Scientist: The target is ribosomal protein bL21 from Thermotoga maritima: MLYAIVETAGRQYRVEEGKILYTEKQKDYSPGDEIVFDRVVFVRKDGEVLVGKPYVEGAKVVGKVLEHAKARKVKTVKYRPRKNSKVEKGHRQWYTAIKIEKIEL

The starting design is an antibody Fv: VH: QVQLVQSGAEVKKPGASVKVSCKASGYTFTDYSMHWVRQAPGQGLEWMGRIIPDFGVTKYAPRLQDRVTMTRDTSTSTVYMELSSLRSEDTAVYYCARDYLVSLAYWGQGTTVTVSS VL: DVVMTQSPLSLPVTLGQPASISCKSSQSLLDRTGINYLNWFQQRPGQSPRRLIYEASNRDSGVPDRFSGSGSGTDFTLKISRVEAEDVGVYYCMQDLQTPFTFGQGTRLEIK

In silico complex, binder last:
Amino acid sequence: MLYAIVETAGRQYRVEEGKILYTEKQKDYSPGDEIVFDRVVFVRKDGEVLVGKPYVEGAKVVGKVLEHAKARKVKTVKYRPRKNSKVEKGHRQWYTAIKIEKIEL
Amino acid sequence: QVQLVQSGAEVKKPGASVKVSCKASGYTFTDYSMHWVRQAPGQGLEWMGRIIPDFGVTKYAPRLQDRVTMTRDTSTSTVYMELSSLRSEDTAVYYCARDYLVSLAYWGQGTTVTVSS
Amino acid sequence: DVVMTQSPLSLPVTLGQPASISCKSSQSLLDRTGINYLNWFQQRPGQSPRRLIYEASNRDSGVPDRFSGSGSGTDFTLKISRVEAEDVGVYYCMQDLQTPFTFGQGTRLEIK
């Protein structure tokens, strides 16, 4: 099993090759662009663990930007008496979907 | 372990719409894009589009973008493809297929859609 | 759109003999990281397509080693070193560098 934890824009994300990573908007990138995360704080490869101090030296994660999208935040539903059934609320935030192509060590 | 199970065959008249489902199991549904590919009788393969499941964001082949809609239901791990304003040339087998490191790594069994008057 | 051109479109082969299928793209499929976005699929009669080769040369899990892919940029080849009866079907190349993803026209492999 191979996965890493990368840091970008002050947040940490778990990444695995072939999976889609969803981040806050990567404003300097367009769909189809390559993106490289070189702040890799942790890597697990099979039974071995590499812990960054603060980053794993030489490690990087390569991805391909798929899309930027504004998505409505999904709230946890609580039971409560109906007050106004037509009101729907949520903050739309920009997200970037990135296909993780390679974790390089 | 990855399984993509599609809805059954459909017979439609010209001008109608069809909605094909693809239920995914054996993996975390939001981790991978789902694509649709069709194949007319005796013909090759045509990519129709894909959906990013967590966002519900789509990209369609330009030839079809005015008639195709892809949606998903994350609670049932199901993707839908709807094709409107059907014509006889839309008669085909419709496949869902999932990404991995390579695109279209896992395929559904196919859904035959027949458009005839 | 990236146009994918296969040759030959019909490929009769004697059992036990090699087969070779060419695929050419209208633009390079090689990206800046050295990845060729070229895949090969096999479709046996009456079945869904099956992935054989990804990134031009990597065999998918469970694909026999008599299948091999090669090439880079715009020119790619699928080879079968010794054709077996189970290899009958249509073979497609596909590019996934950019949308829309596009397929070659297919090569029908038949046993003479």

How does it sit?

Colleague: Numbering runs sequentially along the heavy chain (HC), light chain (LC) and target. CDR-H2 rests against target Tyr22, Leu66 and Glu67, CDR-H1 meets the strand around target Lys19, and CDR-H3 reaches target Glu17 and Lys99. The LC faces target Glu34, Lys64 and Glu101. However plausible, all these structures and binding effects are computed, not measured.

Scientist: In the first trial, does HC p.Arg50Lys make a tighter or looser binder?

Colleague: Looser, by prediction. HC Arg50 in CDR-H2 forms a salt bridge with target Glu67, and the variant cannot be placed reliably. Lysine keeps the charge, so arginine's reach or hydrogen-bonding geometry probably matters.

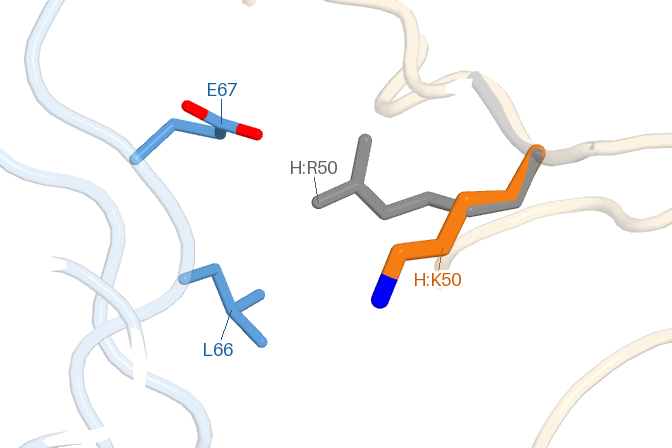
HC p.Arg50Lys overlaid on the earlier pose near target Leu66 and Glu67, with the old side chain gray, the new orange and target residues blue. The close-ups each come from a single predicted structure, whose polar contacts are dashed; the text goes by what most predictions agree on, which may be fewer bonds.

Scientist: How does HC p.Leu101Phe alter recognition?

Colleague: Predicted recognition worsens. This CDR-H3 leucine lies against target Glu17, with a backbone hydrogen bond to target Lys99. A rigid ring may fit poorly, though there is no dependable pose to confirm that.

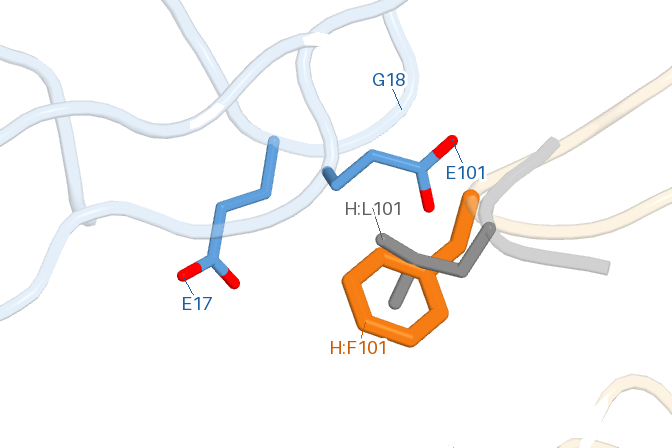
HC p.Leu101Phe near target Glu17, Gly18 and Glu101.

Scientist: Good or bad for binding: HC p.Asp31Tyr?

Colleague: Bad, as modelled. In CDR-H1, the aspartate forms a salt bridge with target Lys19 and pairs backbones with target Ile20. Tyrosine removes the charge, which may explain why the placement becomes uncertain.

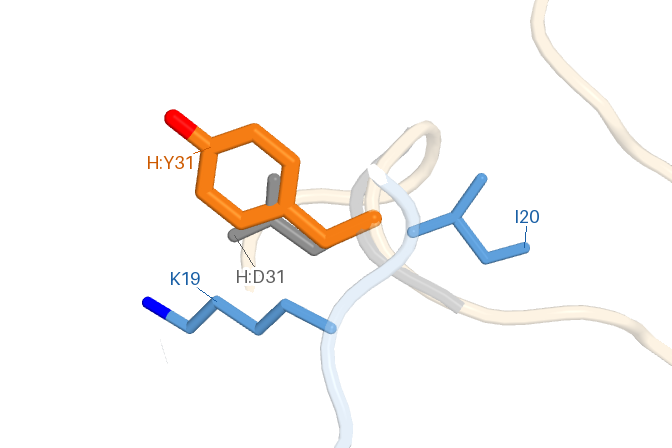
HC p.Asp31Tyr beside target Lys19 and Ile20.

Scientist: Does HC p.Arg50Asn with HC p.Ile52Tyr weaken binding?

Colleague: Yes, it is predicted to. Asparagine cannot keep the salt bridge, and tyrosine may crowd the spot where HC Ile52 nestles among target Tyr22, Leu66, Glu67 and Ala97. No reliable pose emerges, and this trial cannot apportion the blame.

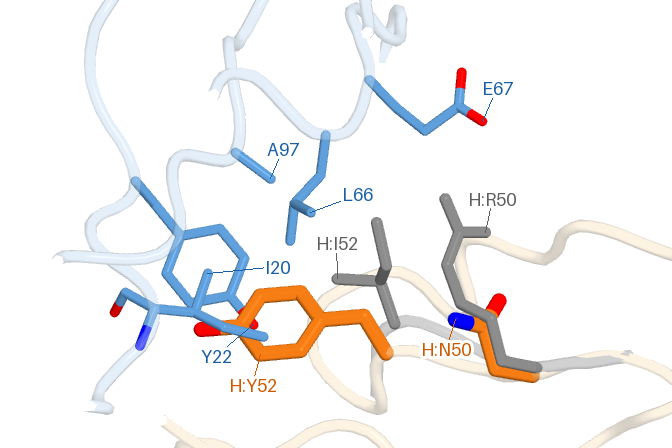
HC p.Arg50Asn and p.Ile52Tyr overlaid on the earlier pose near target Tyr22, Leu66 and Glu67.

Scientist: Is binding tighter or looser with HC p.Thr30Val plus HC p.Tyr32Gln?

Colleague: Looser, the predictions say. HC Thr30 hydrogen-bonds through its backbone to target Tyr22, while HC Tyr32 covers target Gly18 and Lys19. Losing the ring could matter, but the substitutions come together and their contacts are unresolved.

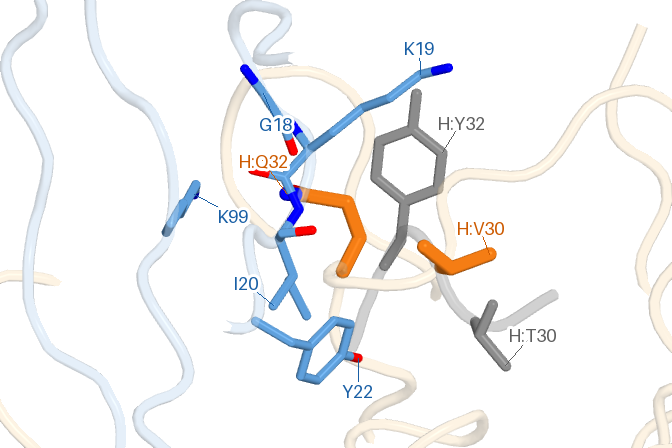
HC p.Thr30Val and p.Tyr32Gln overlaid on the earlier pose near target Gly18, Lys19 and Tyr22.

Scientist: What does HC p.Arg50Asn alone do to recognition?

Colleague: Computed recognition worsens, again without a trustworthy pose. Neither lysine nor this short, neutral side chain replaces arginine, suggesting that target Glu67 favors its guanidinium group.

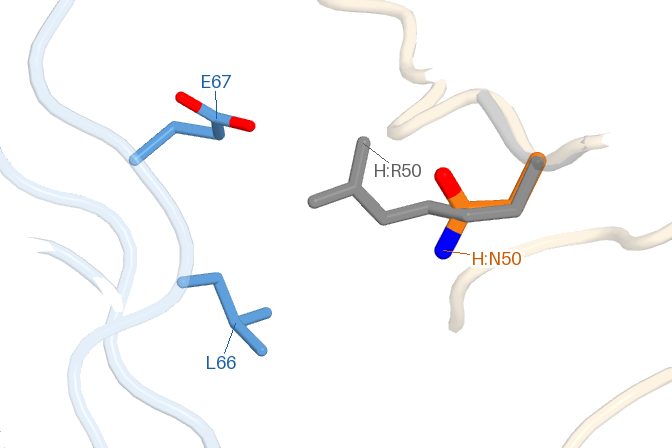
HC p.Arg50Asn overlaid on the earlier pose near target Leu66 and Glu67.

Scientist: Is HC p.Tyr32Gly with HC p.Phe55Pro good or bad?

Colleague: Bad for predicted binding. HC Phe55 normally fills a patch including target Tyr22, Ala69, Ala71 and Tyr95. Stripping rings from both CDR-H1 and CDR-H2 plausibly costs packing and alters loop shape, but the placement is uncertain and neither effect is isolated.

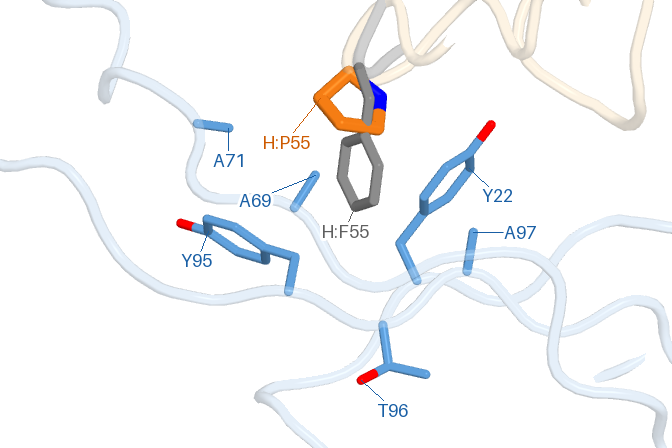
HC p.Phe55Pro overlaid on the earlier pose near target Tyr22, Ala69, Ala71 and Tyr95.

Scientist: Does LC p.Asp31Gly weaken binding?

Colleague: No, predicted binding strengthens greatly, and this becomes the working design. The CDR-L1 aspartate sits near the like charges of target Glu34 and Glu101. Glycine makes little contact itself, but LC Arg32 and Thr33 gain hydrogen bonds to target Glu34. Relieving repulsion probably lets the loop settle, outweighing the lost contacts of LC Tyr37 with target Glu101 and HC Ile52 with target Ala97.

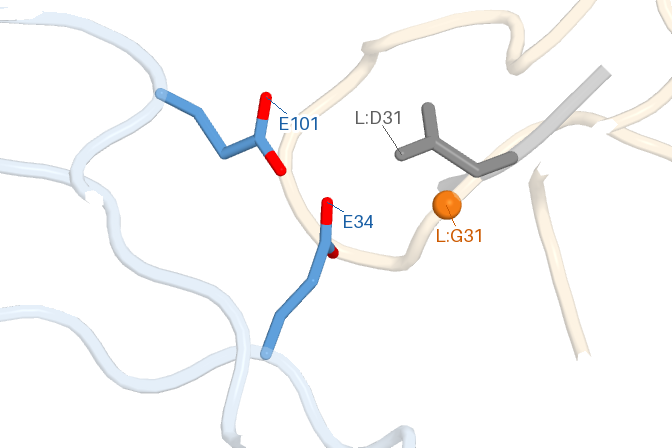
LC p.Asp31Gly near target Glu34 and Glu101.

Scientist: Against that working design, is HC p.Ile52His tighter or looser?

Colleague: Looser, as computed. Isoleucine touches target Tyr22, Leu66 and Glu67, whereas histidine keeps only Leu66, and HC Phe55 loses target Ala69. A branched hydrocarbon seems to fit better than a polar ring.

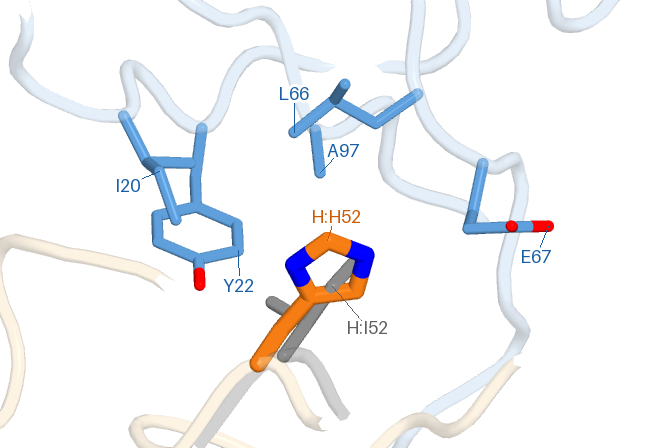
HC p.Ile52His among target Tyr22, Leu66 and Glu67.

Scientist: How does HC p.Asp54Met affect recognition?

Colleague: Predicted recognition improves, so it is carried forward. This CDR-H2 position gives up a salt bridge the working design makes to target Lys73, but stays against target Tyr22, while HC Arg50 gains packing with target Glu67. Methionine's nonpolar side chain may suit the tyrosine ring better.

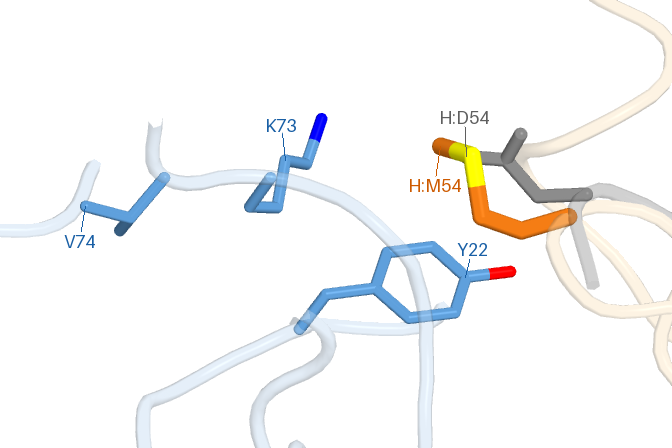
HC p.Asp54Met near target Tyr22, Lys73 and Val74.

Scientist: Good or bad: LC p.Ile35His?

Colleague: Neither, by prediction, so isoleucine stays. This CDR-L1 side chain shifts from target Glu101 to Lys102, and LC Tyr37 picks up target Glu101. LC Thr33 loses its backbone bond to target Glu34, while LC Glu55 loses both repulsion from target Glu101 and a salt bridge to target Lys102. The changes apparently cancel.

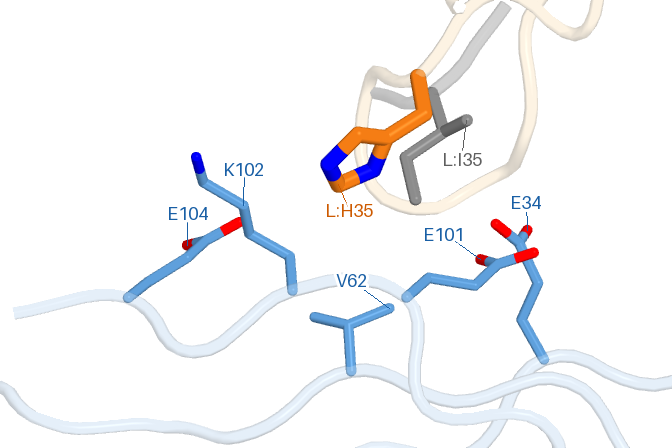
LC p.Ile35His near target Glu34, Glu101 and Lys102.

Scientist: Does LC p.Thr33Asp weaken binding?

Colleague: Yes, the predicted loss is large. Threonine hydrogen-bonds to target Glu34 and rests against target Val62. Aspartate keeps the valine contact but sets a negative charge beside that glutamate. LC Tyr37 also loses target Glu34, and LC Ile35 loses target Glu101, suggesting that repulsion unsettles the loop.

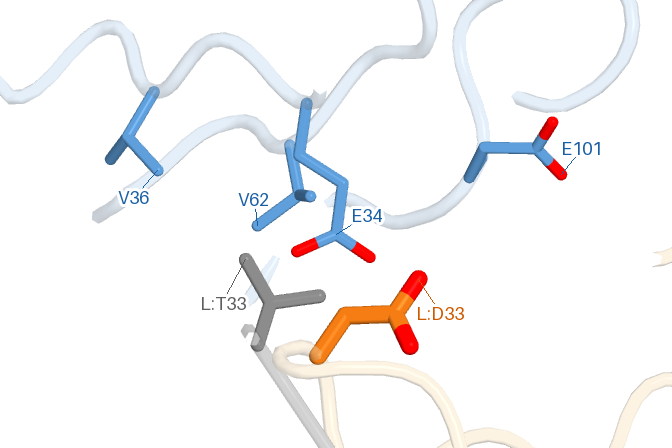
LC p.Thr33Asp near target Glu34, Val62 and Glu101.

Scientist: Tighter or looser with HC p.Lys59Asn?

Colleague: Looser, as modelled. Either CDR-H2 residue only grazes target Glu67, so direct contacts explain little. HC Arg50 does lose its packing there, and removing a nearby positive charge may contribute.

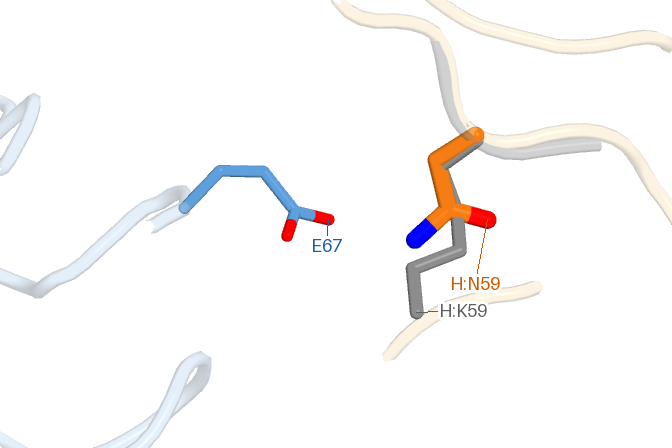
HC p.Lys59Asn near target Glu67.

Scientist: How does HC p.Thr30Ile alter recognition?

Colleague: Predicted recognition is about unchanged, and threonine stays. The hydrogen bond to target Tyr22 survives, presumably because it uses the backbone. HC Arg50 loses packing with target Glu67 here too, so that contact alone seems not to be decisive.

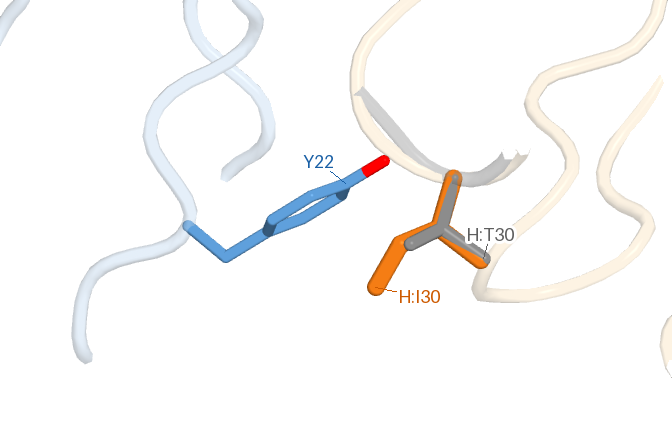
HC p.Thr30Ile beside target Tyr22.

Scientist: Is HC p.Tyr100Gly with HC p.Val102Ser good or bad?

Colleague: Good for predicted binding, and both join the working design. The old CDR-H3 residues scarcely reach the target. Both new ones make backbone hydrogen bonds to target Lys99, replacing that of HC Leu101, and LC Arg32 gains a bond to the backbone of target Glu34. Smaller side chains may let the loop approach, though neither earns the credit alone.

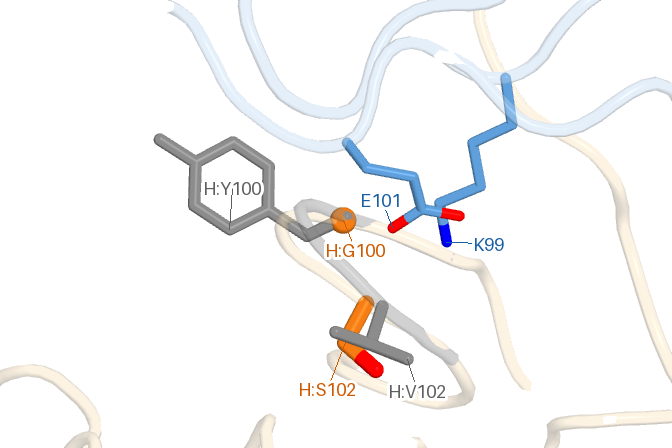
HC p.Tyr100Gly and p.Val102Ser near target Lys99 and Glu101, with the old binder overlaid on the new pose.

Scientist: Does HC p.Tyr32Gly with LC p.Thr33Asp weaken binding?

Colleague: Yes, severely in the prediction, leaving no credible pose. Glycine removes the ring covering target Gly18 and Lys19, and aspartate replaces a hydrogen-bonding partner of target Glu34. Given its earlier effect alone, the aspartate could account for much of this.

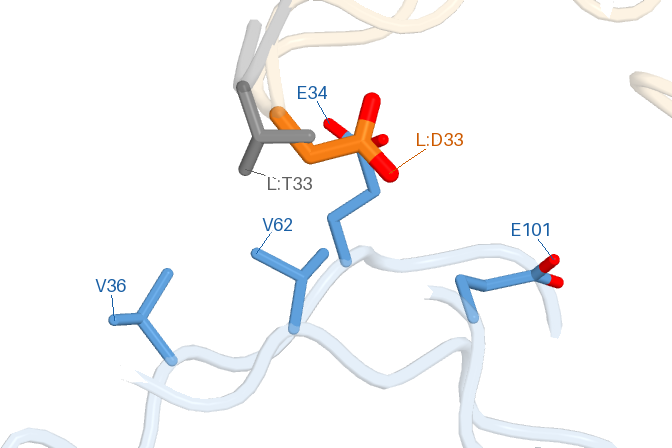
LC p.Thr33Asp overlaid on the earlier pose near target Glu34 and Val62.

Scientist: Is the LC p.Arg32Tyr variant tighter or looser?

Colleague: Neither; expected affinity roughly matches the working design, so arginine stays. Tyrosine keeps the bond from its own backbone to target Glu34 and trades the bond to that residue's backbone for packing, apparently an even exchange.

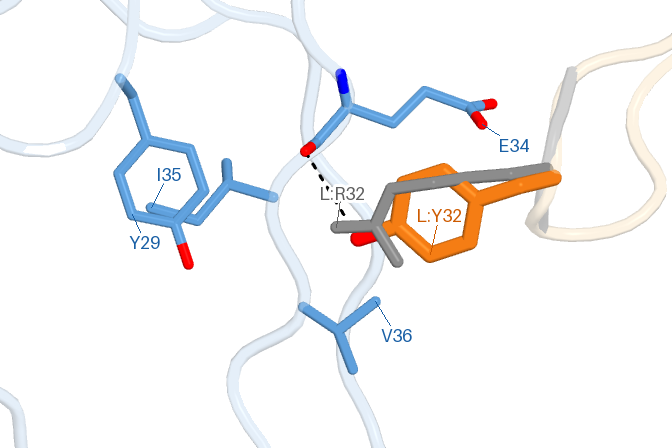
LC p.Arg32Tyr near target Tyr29, Glu34 and Val36.

Scientist: Which design is best overall?

Colleague: The one combining LC p.Asp31Gly with HC p.Asp54Met, p.Tyr100Gly and p.Val102Ser, confidently placed and predicted to bind far better than the start: VH: QVQLVQSGAEVKKPGASVKVSCKASGYTFTDYSMHWVRQAPGQGLEWMGRIIPMFGVTKYAPRLQDRVTMTRDTSTSTVYMELSSLRSEDTAVYYCARDGLSSLAYWGQGTTVTVSS VL: DVVMTQSPLSLPVTLGQPASISCKSSQSLLGRTGINYLNWFQQRPGQSPRRLIYEASNRDSGVPDRFSGSGSGTDFTLKISRVEAEDVGVYYCMQDLQTPFTFGQGTRLEIK

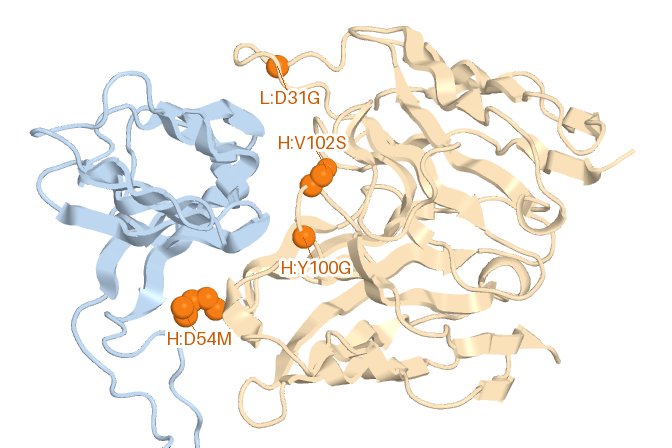
The final complex, with the target pale blue, the binder pale orange and side chains differing from the start as orange spheres.

Scientist: What does this target want from a binder?

Colleague: The predictions favor nonpolar packing around target Tyr22 from HC Ile52, Met54 and Phe55, flanked by complementary charges: HC Arg50 and Lys59 for target Glu67, and HC Asp31 for target Lys19, probably helped by HC Tyr32. In CDR-H3, they favor small residues on both sides of HC Leu101, offering backbone to target Lys99. In CDR-L1, they favor LC Gly31 and a hydrogen-bonding LC Thr33 beside target Glu34.

HC position 30 and LC positions 32 and 35 tolerate the single substitutions tried. The predictions discourage shortening HC Arg50, putting rings at HC positions 31, 52 or 101, and especially placing acidic side chains at LC positions 31 or 33, which face the target's glutamates.